Tuning a minibinder against a Citrus NAC domain-containing protein

The most distinctive residue of this site is a phenylalanine on a strand near the N-terminus of the target, a NAC domain-containing protein from Citrus. A proline-rich loop leads into that strand, and helices bearing aromatic and aliphatic side chains lie nearby.

Target sequence: MQEHRPFLPHGFQFRPSDEELIEHYLKKKVSGIFIPLAEYFIRDCNLYQEKPSEIWDSHGGPFLNADEDLYFFTQLKKKSSKGSRIDRKVGSSCGTWQGEDAGKDIVSGQSKIKIGSKKRFRYEKQGCEDHGAWIMHEYTLHMPKNRATNYVLCRLRKNRPTGHDI

Starting minibinder, 69 residues: MKRKRERETLVDALQSLYSLKELREKLKDPKFVEEFERFMKELGFIITVPFPSLIAEMKEEVEELLEEE

That phenylalanine is target F12. In the starting design, binder residues 44 to 48 run alongside it and form backbone hydrogen bonds with target G11, Q13 and R15. The binder's first and third helices cover target F7, P36, L37, Y40 and F41.

Nothing here is measured: the structures are computed, and each effect on binding is a judgment drawn from the modelled interface. Every variant is made from, and compared with, the best design so far, called the parent.

1. L14→F, in the binder's first helix, leaves predicted affinity about the same. The leucine only grazes target L37, while the phenylalanine rests properly against it. The fuller contact brings no evident benefit, and the starting design remains the parent.

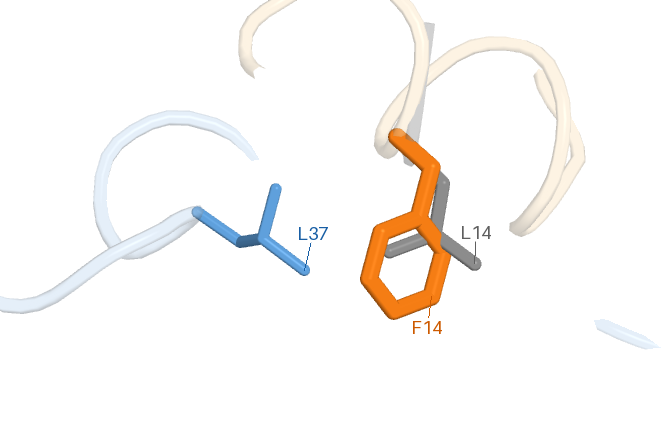
Binder L14→F beside target L37, with the old side chain in gray, the new one in orange and the target in blue. Only one of the repeated predictions is pictured each time, with dashes for its possible hydrogen bonds; the discussion ignores those that don't recur across predictions.

2. L10→F, in the same helix, makes no real difference to predicted binding. The ring keeps the leucine's contacts with target F7, P9 and F12 and also reaches target F41. There seems to be room for a larger nonpolar group but no reward for it, so leucine stays.

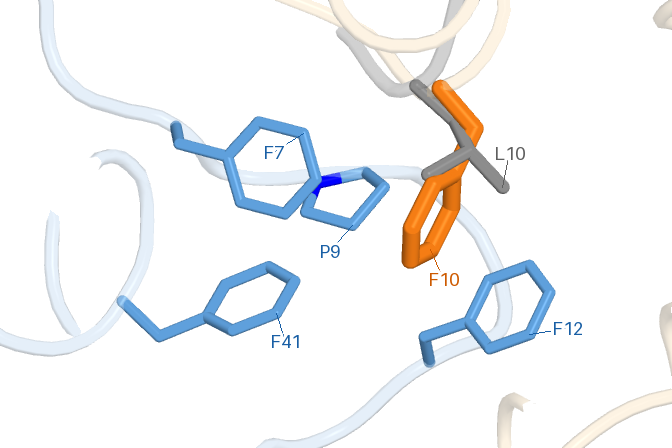
Binder L10→F among target F7, P9, F12 and F41.

3. With E8→F, in the loop before the first helix, the modelled interface improves. The glutamate lies against target R5 and Y40, with a backbone hydrogen bond to target P6. The phenylalanine lies against target P6 and Y40, and its backbone bonds to target F7 instead. Proline and tyrosine rings plausibly suit a nonpolar neighbour better than a carboxylate. Although binder L10 draws away from target P9 and F12, this variant becomes the parent.

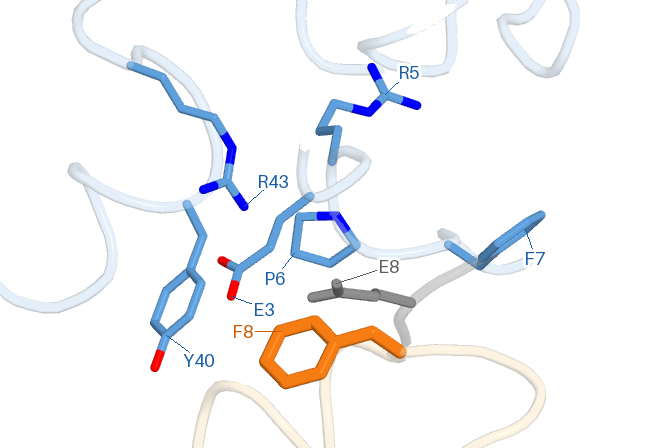
Binder E8→F with target R5, P6, F7 and Y40.

4. F45→Y, on the binder's strand, brings a large predicted loss. Both rings touch target F12, F14 and F41, but tyrosine trades target L8 for Q13, and the backbone bond between binder F8 and target F7 disappears. The only addition is a hydroxyl, which is probably costly to bury in such nonpolar surroundings. The parent keeps F45.

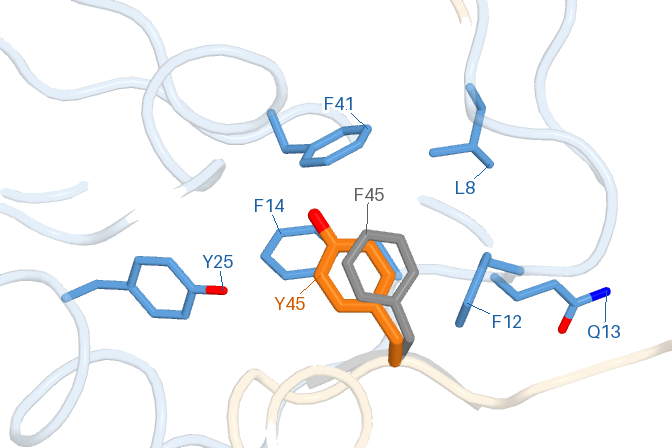
Binder F45→Y among target L8, F12, Q13, F14 and F41.

5. Predicted affinity holds roughly steady with I46→V, the next position on the strand. Valine keeps the backbone hydrogen bond to target Q13 but gives up the isoleucine's contact with target R15. This suggests that the backbone matters more here than the reach of the side chain. The change is not carried forward.

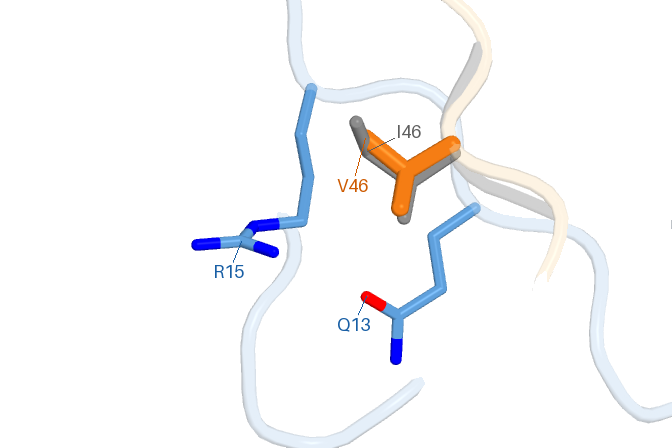
Binder I46→V next to target Q13 and R15.

6. F8→M is about neutral for predicted binding, and F8 stays. Methionine touches target R5, F7 and Y40, and its backbone bond returns from target F7 to P6, the partner the glutamate had. The predicted gain in variant 3 therefore seems to come from a sizeable nonpolar side chain near target Y40, with no strict need for a ring or a particular backbone partner.

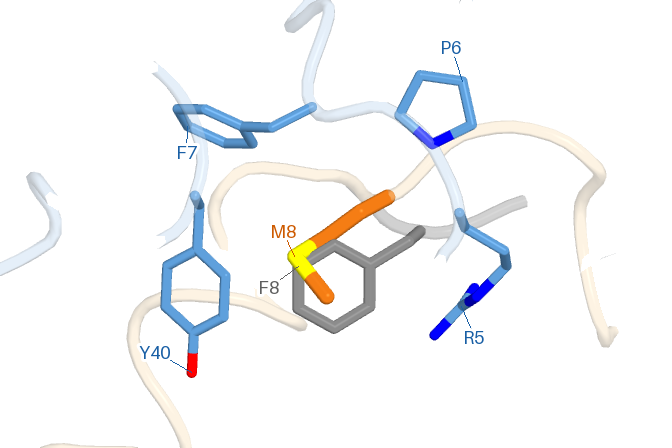
Binder F8→M with target R5, P6, F7 and Y40.

7. With L10→K, the modelled interface deteriorates sharply. The parent's leucine sits loosely among target P6, F7, F12 and F41. Lysine meets target P9 and F12 and hydrogen-bonds to the backbone of target H10, while binder F8 loses its hold on target P6 and its backbone bond to target F7. The new bond probably cannot pay for a charge in this hydrophobic patch, and the change is dropped.

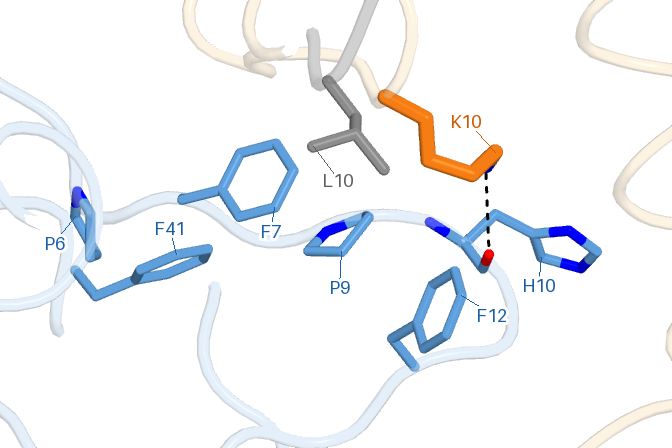
Binder L10→K near target F7, P9, H10, F12 and F41.

8. Predicted affinity is lower for A13→Y + L43→W, in the first and third helices. Binder Y13 adds target L37 to the alanine's contact with Y40. Binder W43 keeps target H24 and Y25 and extends to K28, I35 and P36. Meanwhile, binder L14 and L17 both lose target L37, so the bulky rings may be displacing existing contacts. Neither change can be blamed alone, and neither is kept.

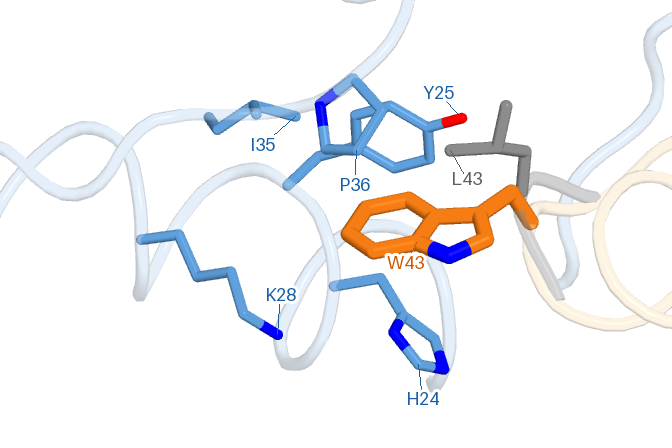
Binder L43→W with target H24, Y25, K28, I35 and P36.

9. R7→F, in the binder's opening loop, gives neither a predicted gain nor a loss. The arginine rests against target F7, whereas the new ring meets target F63. One contact appears to substitute for the other, and the parent is unchanged.

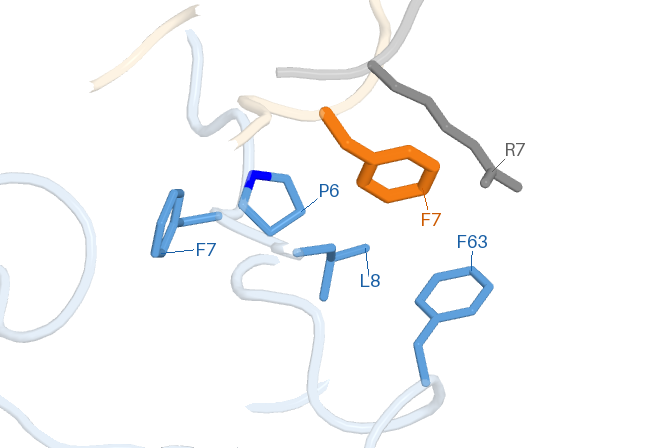
Binder R7→F near target P6, F7, L8 and F63.

10. T9→A + A13→T, just before and within the first helix, produces a large predicted loss. Binder A9 sits closer to target P6 than the threonine did, but T13 only brushes target L37 and Y40, where alanine sat snugly against Y40. Binder F8 also loses its backbone bond to target F7. A β-branched residue may fit this helical position poorly, though the changes are not tested separately. Both are discarded.

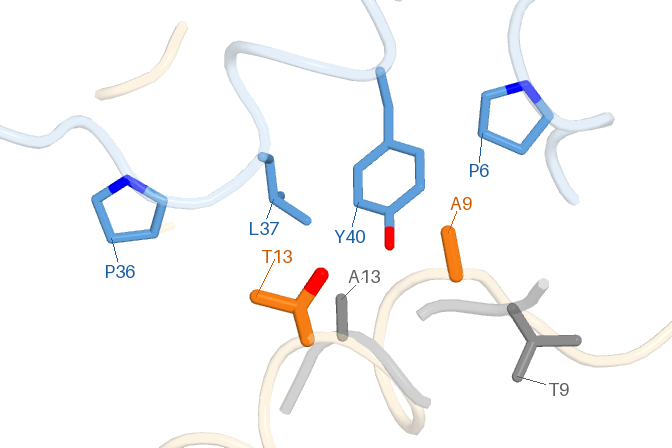
Binder T9→A + A13→T near target P6, P36, L37 and Y40, with the old binder laid onto the new pose.

11. Predicted affinity is higher for L43→M + L54→P, in the third and fourth helices. Binder M43 keeps the backbone hydrogen bond to target Y25, while its side chain moves from target H24 and Y25 to L37 and A38. Binder P54 touches target P9 and F12, as the leucine did. Binder L10 regains those same residues and adds a backbone bond to target F7. Flexible methionine and compact proline may let the binder settle more closely, but the credit belongs to the pair, which enters the new parent.

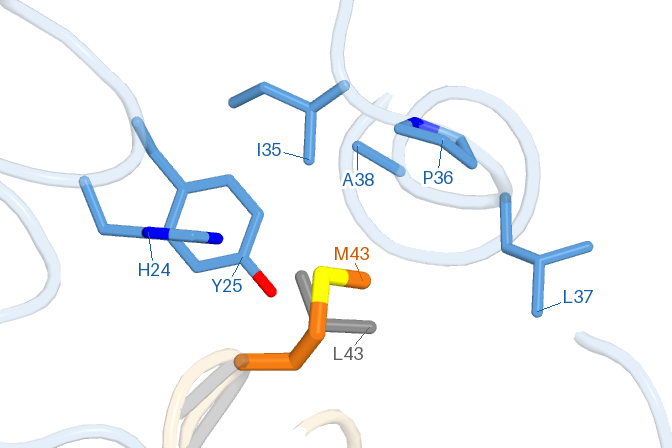
Binder L43→M with target H24, Y25, L37 and A38.

12. T48→S, in the loop after the strand, leaves the modelled interface about as good as before. Serine makes the same hydrogen bonds to the backbone of target G11, through both main chain and side chain. The threonine's methyl group looks dispensable, but the parent retains T48.

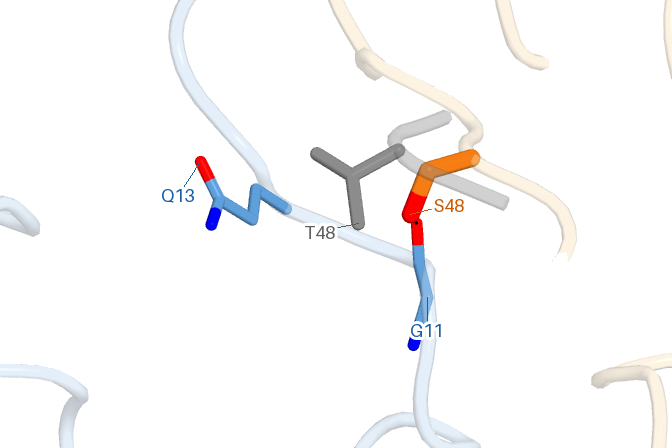
Binder T48→S beside target G11 and Q13.

13. G44→Y + E57→T, just before the strand and in the fourth helix, lowers predicted affinity greatly. The glycine's backbone bond to target R15 is gone, and tyrosine merely skims target Q13, F14 and R15. Binder T57 still touches target P9 but lacks the glutamate's bond to the backbone of target H10. Glycine may allow a backbone shape that tyrosine resists, and threonine may be too short. Either could explain the result, and both changes are left behind.

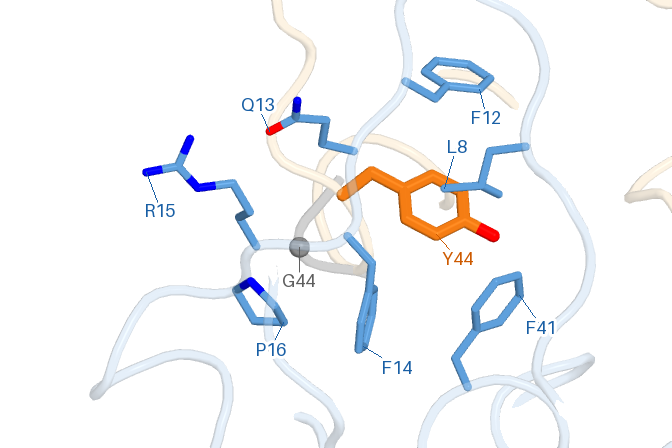
Binder G44→Y near target F12, Q13, F14, R15 and P16.

14. F45→Y, now on the parent carrying M43 and P54, again causes a large predicted loss. This time tyrosine keeps the same partners, target L8, F14 and F41, so its own contacts do not explain the result. Elsewhere, binder F39, M43 and F51 lose target P36, L37 and F12, respectively. The repeat supports the idea that a hydroxyl is unwelcome here, and F45 stays.

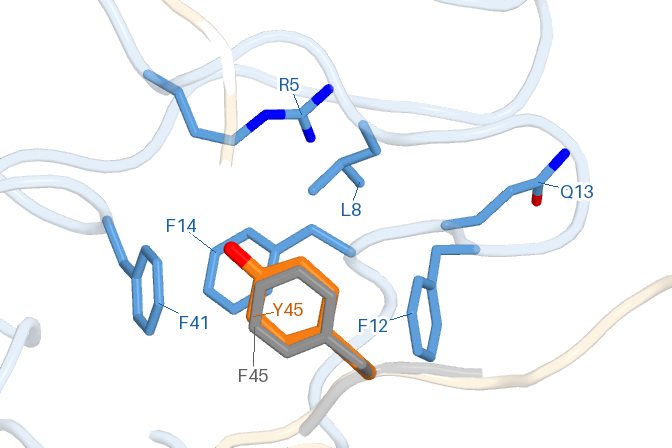
Binder F45→Y among target L8, F12, F14 and F41.

15. The modelled interface deteriorates with F45→L + P54→S. Leucine keeps target L8, F14 and F41 and adds F12. Serine keeps target F12 but loses the proline's contact with target P9. Leucine may fill the aromatic pocket less well, or polar serine may be a poor cover for a nonpolar surface. This variant cannot tell the two apart, and the parent stands.

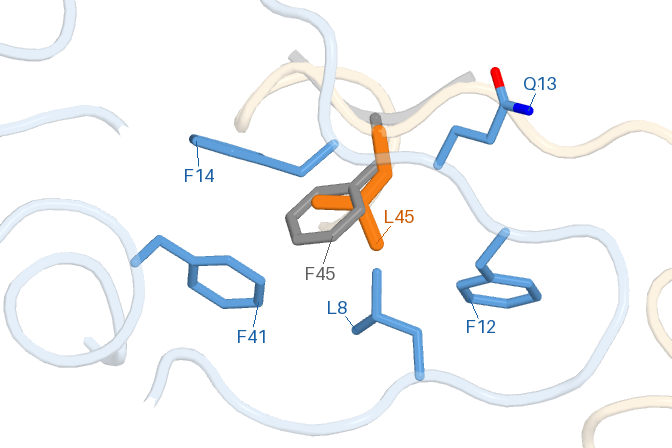
Binder F45→L with target L8, F12, Q13, F14 and F41.

16. F51→I, in the fourth helix, gives a predicted gain and is carried forward. Both side chains touch target F12, and the only other difference is that binder L10 loses its contact with that residue. The contacts offer no clear explanation, though a smaller aliphatic group may fit more easily into the crowd around target F12.

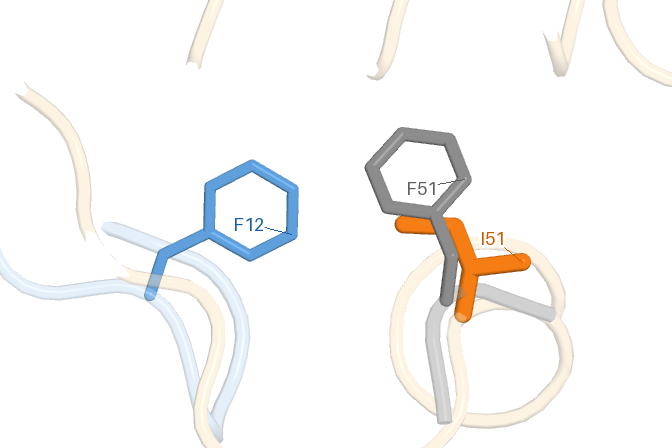
Binder F51→I beside target F12.

17. Predicted affinity is far lower with T9→F + M43→F. Binder F9 reaches target Y40 and F41 and forms a backbone bond to target F7, where threonine made only glancing contact. Its neighbour F8 loses its own bond to target F7 and its contact with target P6. Binder F43 leaves target L37 and A38 for H24, Y25 and I35. Either ring may upset an arrangement set up by earlier changes, and neither is retained.

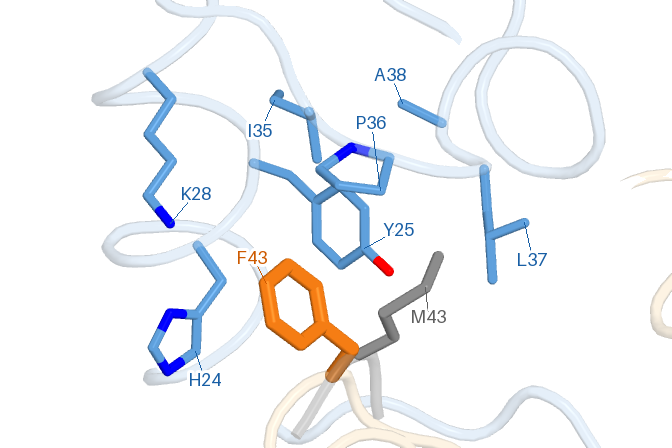
Binder M43→F with target H24, Y25, I35, L37 and A38.

18. L10→I + I46→P results in a large predicted loss, and the parent stays. Binder I10 keeps the leucine's contacts and adds target L8. Binder P46 retains a backbone bond to target Q13 but loses target R15, while binder L17 and M43 come off target L37. Proline lacks an amide hydrogen and suits strands poorly, making it a natural suspect, but the β-branched isoleucine in the helix could also contribute.

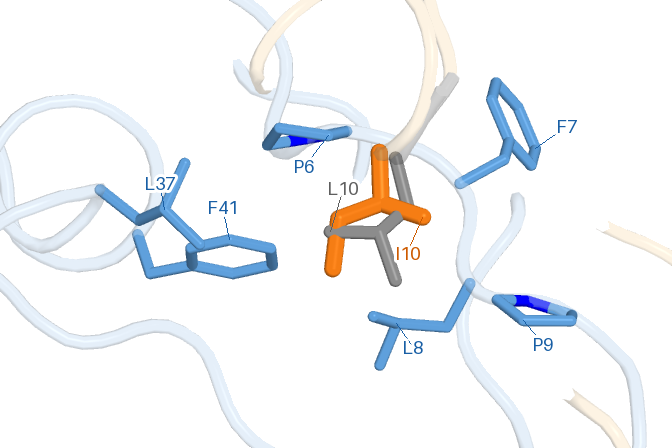
Binder L10→I among target F7, L8, P9 and F41.

The best design overall is variant 16, which carries E8→F + L43→M + F51→I + L54→P. Its modelled interface is far better than that of the starting design and is predicted with confidence.

Final sequence: MKRKRERFTLVDALQSLYSLKELREKLKDPKFVEEFERFMKEMGFIITVPIPSPIAEMKEEVEELLEEE

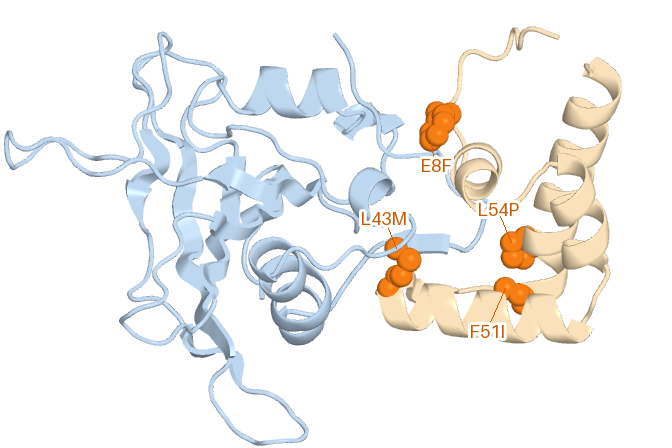
The final complex, with the target in pale blue, the binder in pale orange and the side chains that differ from the start as orange spheres.

For this target, the predictions favor a short paired strand surrounded by hydrophobic side chains. Binder G44, I46 and T48 supply backbone bonds to target R15, Q13 and G11, with valine tolerated at 46 and serine at 48. Binder position 45 does best with phenylalanine against target L8, F14 and F41.

Around the strand, they favor phenylalanine or methionine at binder position 8, near target Y40, and leucine or phenylalanine at 10. Isoleucine is preferred to phenylalanine at binder position 51, beside target F12. Binder M43 and P54 are favored as a pair, the first against target L37 and A38 and the second against target P9 and F12.

The clearest things to avoid in the binder, by these predictions, are tyrosine at 45 and lysine at 10. Paired changes also cast doubt on aromatic rings at 43, anything larger than alanine at 13, proline at 46, and replacing T9, G44 or E57. Extra contacts alone do not raise predicted affinity: the favored designs keep the strand pairing intact and cover the target's nonpolar patches without crowding them.